# Refining a nanobody against a GSKIP domain-containing protein

The starting design was a 121-residue nanobody (VHH), set against strands, loops and a helical patch of a GSKIP domain-containing protein from Nyssorhynchus. All structures and outcomes here are model predictions, so experiments might show something different.

Target sequence, possibly one domain of the protein: MPNNQGRIEKYHSYCDDDIIDWSTEATAIIEDIAQHIKEATLSKILKPTLSESFMNLTTLEDKRMCIKVSAVGLEVVGDEYDQNEKDRLELKRYETPYALLSDLSPSYINAFGNNLENALKQYLETSSNK

Starting nanobody: QVQLVESGGGLVQPGGSLRLSCAASGFNFNYYAMNWVRQPPGKGLEWVSDITQTGKHKTYVDSVEGRFTIIRDNDKKMVYLQMTSLKTEDTAVYYCAKDGDVYADDPSDHEGQGTQVTVSS

A model of the two together, with the target as the first chain:
């Protein structure tokens, strides 16, 4: 059998495009949620690998956590920055950062509901002025 | 486009002090943690420090902790590195980087030109 590794790389000139840079994915997450959190950074202590990266997050409630970002989603791996606790009793995994915030940040949920209410008020005010 | 302009480097004796500056433009500065990285002569890039978006959390590589202080000014879109008790091993080109760009392997992949710090007796 021809070597499958070499055949795959030769036939797919975009193999470099298929390799996921998990630090880039974590950065995109931070950009997407920047308005909904106090702060977030890539971990510089927990180095990225080909399969994962780590980010640190502080919610609007001042709750700190360390999140592993990988193909299986976002996993809370520590209750402090730069912690990858391999023996966690409860493993929380999320498909999106919004699912994570919806579960772990009550202020995120309250802000979402307030935005909906404000948009409806603006719609009603605009309609009544016509 | 992202633009980062480093300045404030120079020649200083061991035990001396310098303050590096980084002027940022072309992106939403407040959305990103900011970093300093450095390249010692003949070596690869090494991460030095970061600061979170609010400035409340700062992290340093062990070799500079207690001697360097990272500071940001979100109104002016500036990052600073206050360096004291400088040692010859601190000699390097220093770059600032927004989070996400900190793991670049090649100095040319950084947005700024960097600023040279030389610590020599």
């Amino acid at each position: 059998m021809p070597n499958n590794q070499g055949r795959i790389e030769k036939y797919h000139s975009y193999c470099d495009d298929d390799i996921i840079d998990w630090s880039t994915e974590a950065t995109a997450i931070i950009e997407d949620i920047a308005q909904h959190i106090k702060e977030a950074t890539l971990s510089k202590i927990l180095k990225p690998t080909l399969s994962e990266s780590f980010m640190n997050l502080t919610t609007l409630e001042d709750k700190r956590m360390c999140i592993k970002v990988s193909a299986v989603g976002l996993e809370v791996v520590g209750d402090e920055y730069d912690q990858n606790e391999k023996d966690r009793l409860e493993l929380k995994r999320y498909e999106t950062p919004y699912a994570l915030l919806s579960d772990l940040s009550p202020s995120y949920i309250n802000a979402f509901g307030n935005n909906l209410e404000n948009a409806l008020k603006q719609y009603l005010e605009t309609s009544s002025n016509k | 486009q992202v633009q980062l302009v480093e300045s404030g480097g120079g020649l200083v004796q061991p035990g001396g002090s310098l303050r590096l500056s980084c002027a940022a433009s072309g992106f939403n500065f407040n959305y990103y943690a900011m970093n300093w990285v450095r390249q010692p002569p003949g070596k690869g890039l090494e991460w030095v420090s970061d600061i979170t978006q609010t400035g409340k959390h700062k992290t340093y590589v062990d070799s500079v902790e207690g001697r360097f202080t990272i500071i940001r000014d979100n109104d002016k879109k500036m990052v600073y590195l206050q360096m004291t008790s400088l040692k010859t091993e601190d000699t390097a080109v220093y770059y600032c980087a927004k989070d996400g760009d900190v793991y670049a392997d090649d100095p040319s992949d950084h947005e700024g030109q960097g600023t040279q710090v030389t610590v020599s007796s």

Numbering is sequential along each chain and follows no antibody scheme.

The nanobody's Asn35, Trp47, Asp50 and Asp99 gathered around target Lys44, while its Thr52, Gln53 and Thr54 met target Glu39. Binder Tyr103 lay against target Ser23, Leu42 and Pro48, and binder Tyr31 and Tyr32 touched the helical patch. Each candidate was made from, and compared with, the best design so far, called the incumbent.

## 1. Thr52Ile

Swapping binder Thr52 for isoleucine lowered predicted affinity. Threonine had hydrogen-bonded to target Glu39 and rested against Glu39 and Thr41. Isoleucine is also branched but lacks the hydroxyl, a plausible cost, although the candidate could not be placed reliably on the target.

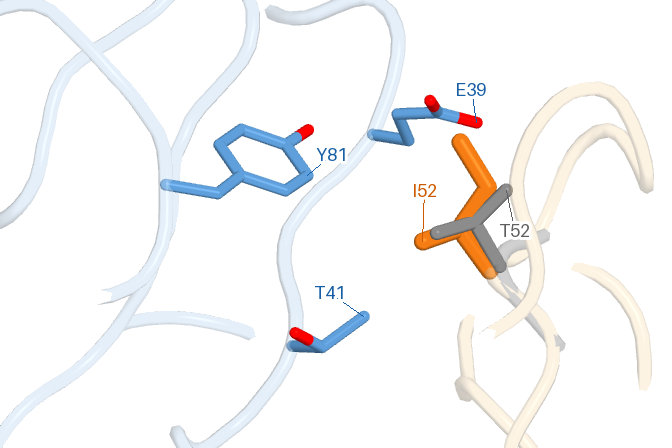
Thr52Ile laid onto the earlier pose, with the old side chain gray, the new one orange, and target Glu39, Thr41 and Tyr81 blue. Each close-up shows one of several predicted models, with close polar atoms joined by dashes; a bond that most other predictions lack is treated as absent in the text.

## 2. Thr52His and Gly100Arg

With Thr52His and Gly100Arg together, predicted binding was weaker. One swap put a ring where threonine had met target Glu39, and the other enlarged a glycine that had grazed target Thr27 and Leu42. Either might have caused crowding, but no dependable pose emerged to show it.

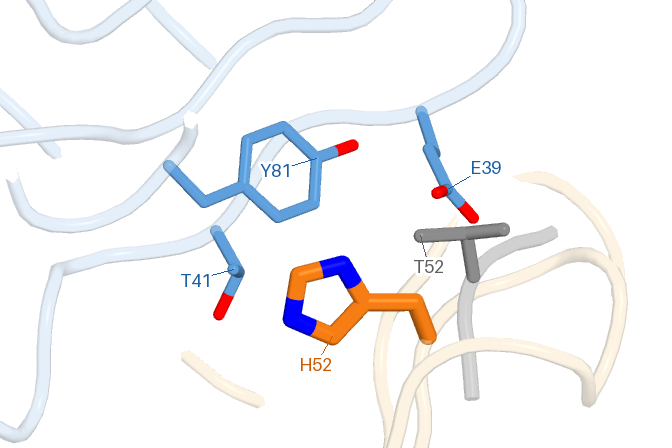
Thr52His with target Glu39, Thr41 and Tyr81.

## 3. Asp105Phe

Asp105Phe raised predicted affinity greatly, and this candidate became the incumbent. Neither aspartate nor phenylalanine held a steady contact with the target, so the contacts did not explain the gain. Removing a negative charge or altering the shape of the binder's long loop may have helped indirectly.

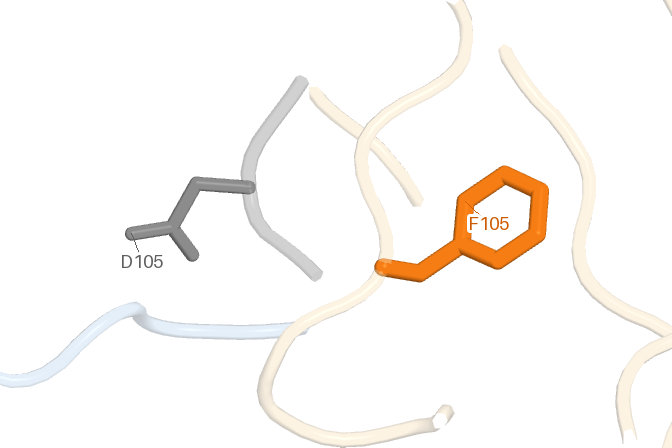
Asp105Phe, with the old binder laid onto the new pose and no target residue close enough to draw.

## 4. Asp99Thr

The Asp99Thr candidate was far inferior by the score. Aspartate had formed a salt bridge with target Lys44, leaned on target Leu42 and hydrogen-bonded to its backbone. Neutral threonine cannot form that bridge, which may be why the complex became uncertain.

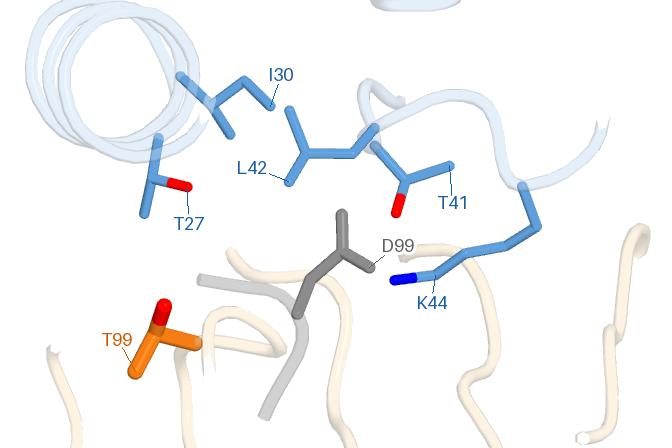
Asp99Thr with target Thr41, Leu42 and Lys44.

## 5. Asp99Arg

Predicted binding was much weaker with Asp99Arg. The swap introduced a long, positive side chain where aspartate had paired with the positive target Lys44. Repulsion and crowding were reasonable suspects, though there was no trustworthy pose to inspect.

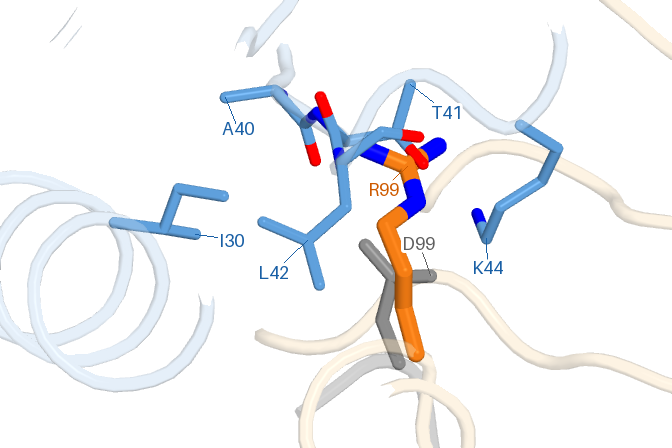
Asp99Arg laid onto the earlier pose, near target Thr41, Leu42 and Lys44.

## 6. Thr52Leu and Tyr103Ile

Combining Thr52Leu with Tyr103Ile gave lower predicted affinity. Leucine touched target Glu39, Thr41 and Tyr81 but lacked threonine's hydrogen bond. Isoleucine stayed against target Ser23 and Leu42, yet lost tyrosine's reach to Pro48 and its hydrogen bond to the Ser43 backbone.

The pose also shifted, and binder Ala33 parted from target Thr41. Both swaps removed a polar contact, so neither could be blamed alone.

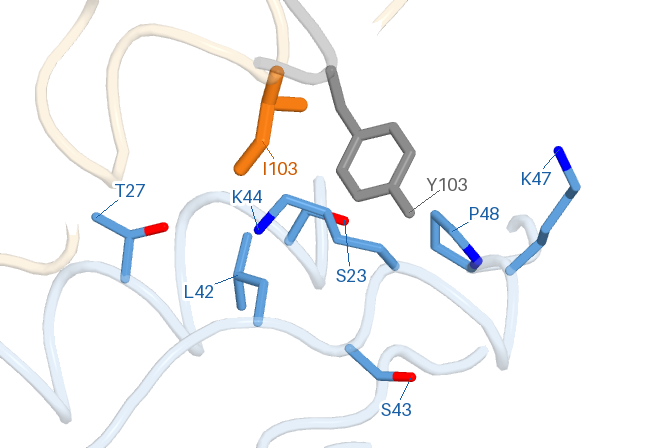
Tyr103Ile with target Ser23, Leu42, Ser43 and Pro48.

## 7. Asp99Phe

Asp99Phe sharply lowered predicted affinity. An aromatic ring offers neither a charge for target Lys44 nor a conventional hydrogen bond for the Leu42 backbone. The binder's placement became unreliable, suggesting that hydrophobic bulk could not replace those interactions.

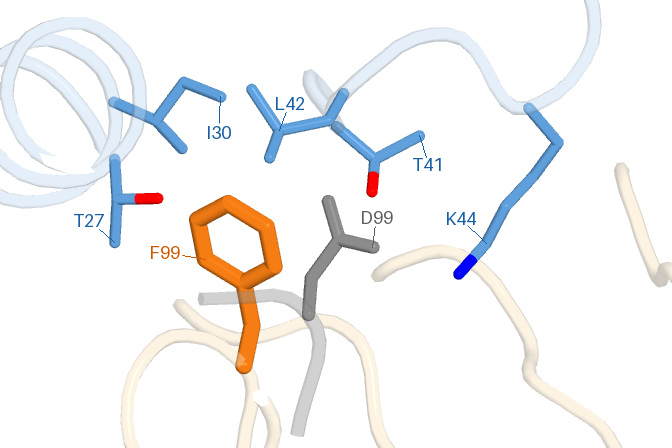
Asp99Phe with target Ile30, Leu42 and Lys44.

## 8. Asp106Asn

Asp106Asn left predicted binding essentially unchanged and was not carried forward. Both side chains only brushed target Lys10. The aspartate's charge apparently contributed little, despite the nearby lysine.

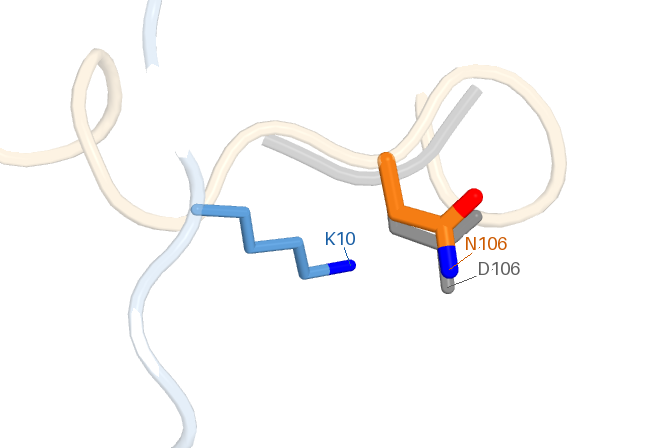
Asp106Asn beside target Lys10.

## 9. Asp99Glu

With Asp99Glu, predicted affinity was much lower. Glutamate retained the charge that had paired with target Lys44 and added just one methylene group, yet no convincing pose resulted. Together with the threonine, arginine and phenylalanine candidates, this suggested that the site depended on aspartate's exact reach, probably along with its charge.

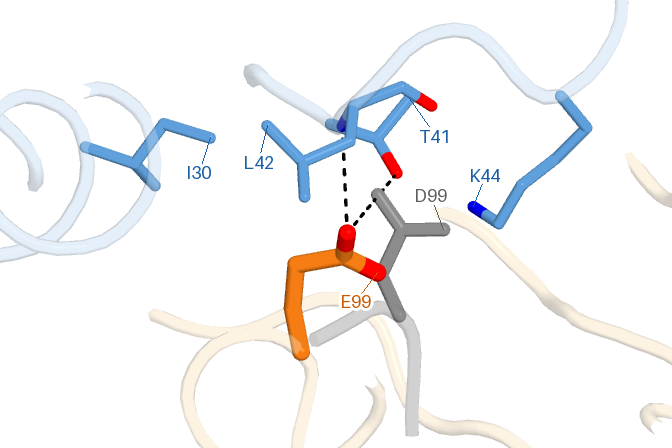
Asp99Glu with target Ile30, Thr41, Leu42 and Lys44.

## 10. Asn35Phe and Thr52Tyr

The candidate carrying Asn35Phe and Thr52Tyr proved far inferior by the score. Large rings replaced small polar residues that had hydrogen-bonded to target Lys44 and Glu39, respectively. Lost bonds and crowding were both plausible, but the pose was uncertain and the swaps' effects could not be separated.

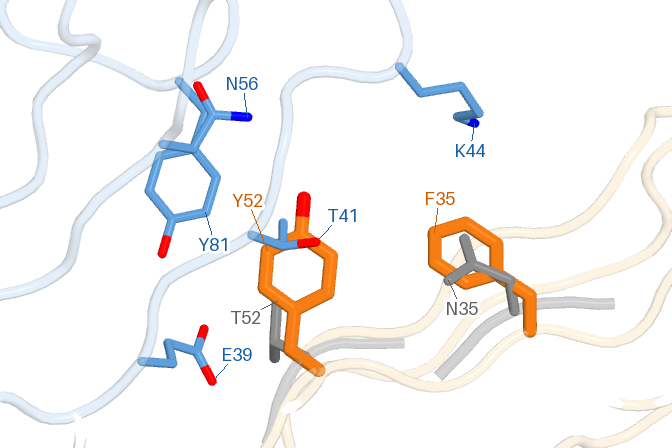
Thr52Tyr and Asn35Phe with target Glu39, Thr41, Lys44 and Tyr81.

## 11. Gln53Ile

Gln53Ile weakened predicted binding. Isoleucine still lay against target Glu39 and hydrogen-bonded to it through its own backbone, but glutamine's bond to the backbone of target Ala40 disappeared. Binder Ala33 also lost touch with target Thr41. A polar tip able to reach the target strand seemed useful here.

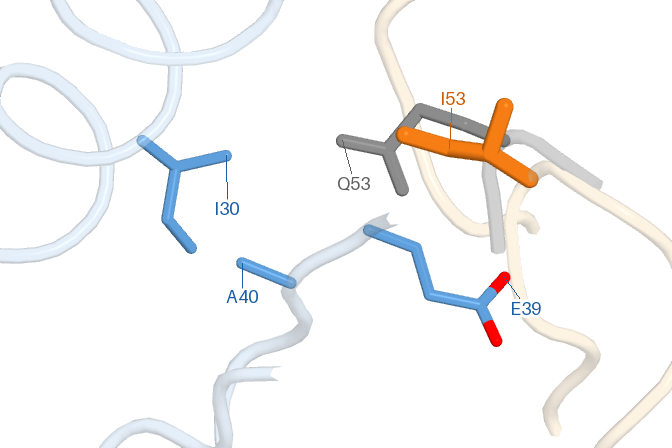
Gln53Ile with target Ile30, Glu39 and Ala40.

## 12. Tyr31Asn

Predicted affinity was higher with Tyr31Asn, which joined Asp105Phe in the incumbent. Tyrosine had rested on target Ala34, whereas asparagine made no lasting contact. Elsewhere, binder Trp47 gained packing against target Ile45. Shedding the ring may have let the nanobody settle more favorably, at the price of a dispensable contact.

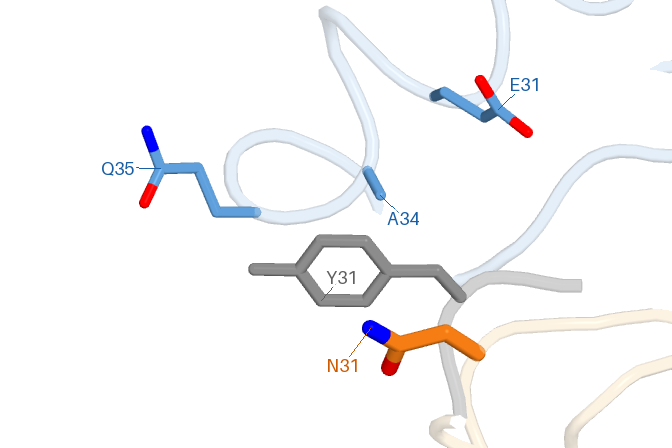
Tyr31Asn with target Glu31, Ala34 and Gln35.

## 13. His57Val

His57Val made predicted binding far weaker. Histidine had lain against target Arg64 and Tyr81, but in a shifted pose valine met target Ile30 and Glu31 instead. Binder Tyr103 gained contact with target Lys44, while binder Ala33 left target Thr41, and binder Val37 and Leu45 left target Ile8. The flat histidine ring may have helped orient the nanobody in a way that short, branched valine could not.

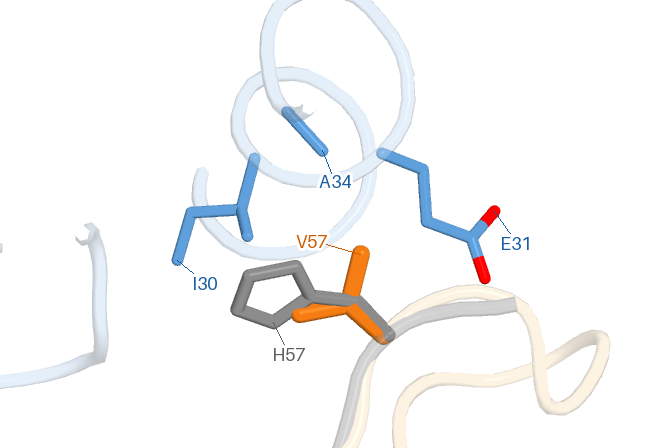
His57Val, with the old binder laid onto the new pose, near target Ile30, Glu31 and Ala34.

## 14. Lys56Gln and Ser108Gly

The pairing of Lys56Gln and Ser108Gly was superior by the score, and both swaps entered the incumbent. Lysine had only skimmed target Glu39, whereas glutamine hydrogen-bonded to target Lys38, against which binder Thr54 now packed as well. Position 108 had no steady target contact before or after. The contacts of binder Val37 and Leu45 with target Ile8 vanished here too, suggesting that they were not essential.

A neutral amide should suit the neighborhood of a target lysine better than another positive charge. Still, neither swap was tested alone, so the credit belonged to the pair.

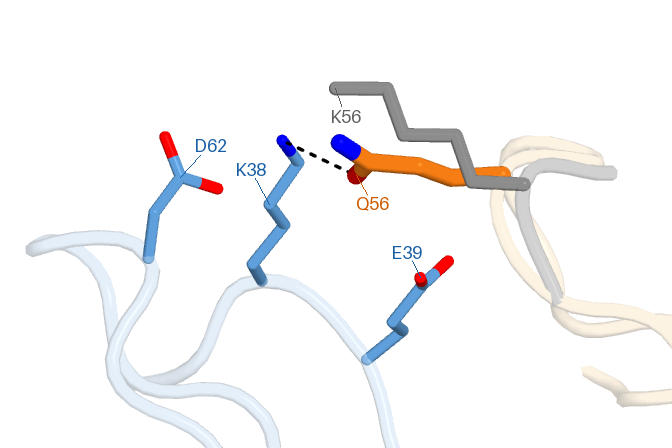
Lys56Gln with target Lys38, Glu39 and Asp62.

## 15. Gln53Asn

Predicted affinity fell steeply with Gln53Asn. The shorter side chain lost the hydrogen bond to the backbone of target Ala40 and scarcely reached Lys38 and Glu39. Neighboring binder Thr54 also lost its packing on those two residues and its backbone bond to Glu39. Since isoleucine had missed Ala40 too, the position appeared to need glutamine's length as well as its amide.

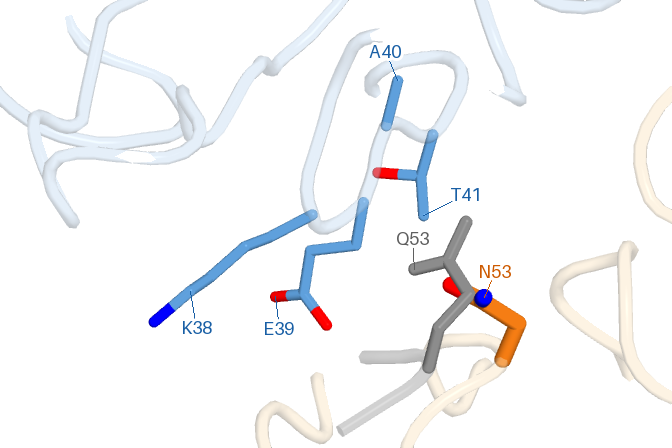
Gln53Asn with target Lys38, Glu39, Ala40 and Thr41.

## 16. Thr54Val

Thr54Val resulted in weaker predicted binding. Valine has nearly the shape of threonine, with a methyl in place of the hydroxyl. It kept the backbone hydrogen bond to target Glu39 but lost the side-chain bond, along with packing on Lys38 and Glu39. Binder Asp99 gained a hydrogen bond to target Thr41, while binder Trp47 left target Ile45. The hydroxyl probably helped hold this loop against the target strand.

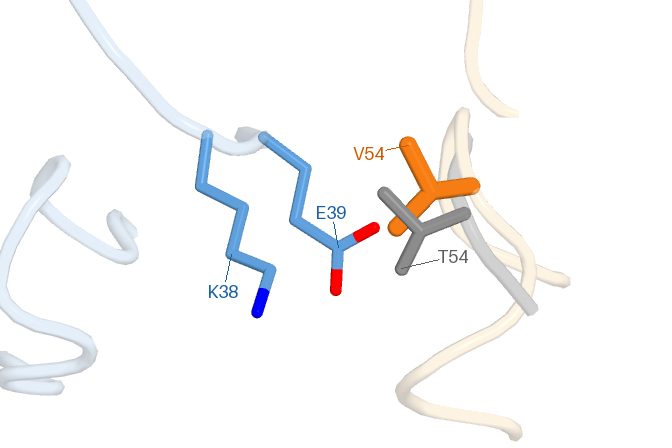
Thr54Val beside target Lys38 and Glu39.

## 17. Gly55Asn

The Gly55Asn candidate was inferior by the score. Both residues made only glancing contact with target Glu39. However, binder Ala33 and Thr52 stopped packing against target Thr41, even as binder Asp99 gained a hydrogen bond to it. Glycine accommodates tight turns, so replacing it may have subtly distorted the loop.

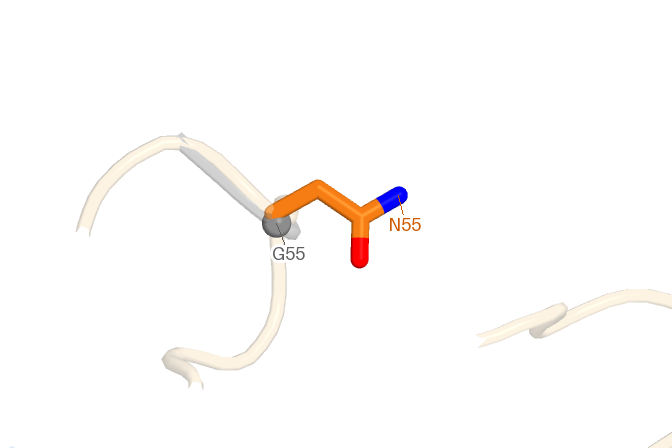
Gly55Asn, with no target residue close enough to draw.

## The final design

The best design came from candidate 14 and carried Tyr31Asn, Lys56Gln, Asp105Phe and Ser108Gly. Its predicted affinity was far higher than that of the starting nanobody, and its interface was modelled with confidence.

Final nanobody: QVQLVESGGGLVQPGGSLRLSCAASGFNFNNYAMNWVRQPPGKGLEWVSDITQTGQHKTYVDSVEGRFTIIRDNDKKMVYLQMTSLKTEDTAVYYCAKDGDVYAFDPGDHEGQGTQVTVSS

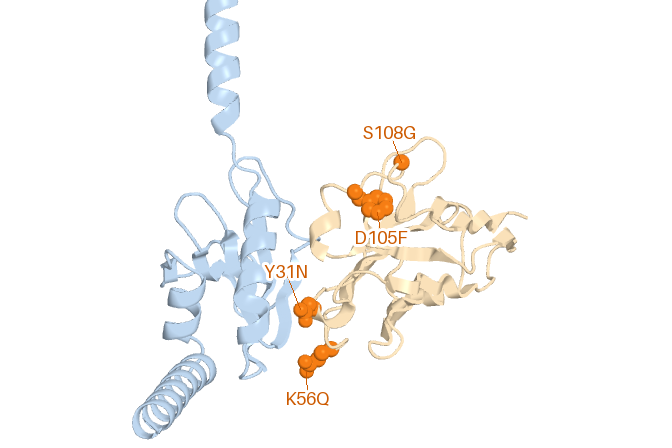
The whole final complex, with the target pale blue, the binder pale orange and the side chains that differ from the start as orange spheres.

## What this target wants from a binder

The predictions favored preserving two polar clusters. Around target Lys44, binder Asp99 tolerated none of the replacements tried, even glutamate. Asn35, Trp47 and Asp50 completed that binder cluster, though none was tested alone. Along target Lys38 to Thr41, the preferred binder residues were small, hydroxyl-bearing threonines at 52 and 54, a long amide at 53 and glycine at 55.

Rings supported these clusters. Binder His57, against target Arg64 and Tyr81, was strongly preferred to valine. Binder Tyr103 spanned target Ser23, Leu42 and Pro48, although it was only swapped as part of a pair.

The predicted gains came from positions with little or dispensable contact: phenylalanine at 105, asparagine at 31, and glutamine at 56 together with glycine at 108. The predictions thus favored exploring the margins of the interface, while avoiding hydrophobic replacements, added bulk, charge reversal and even small changes of length within its polar core.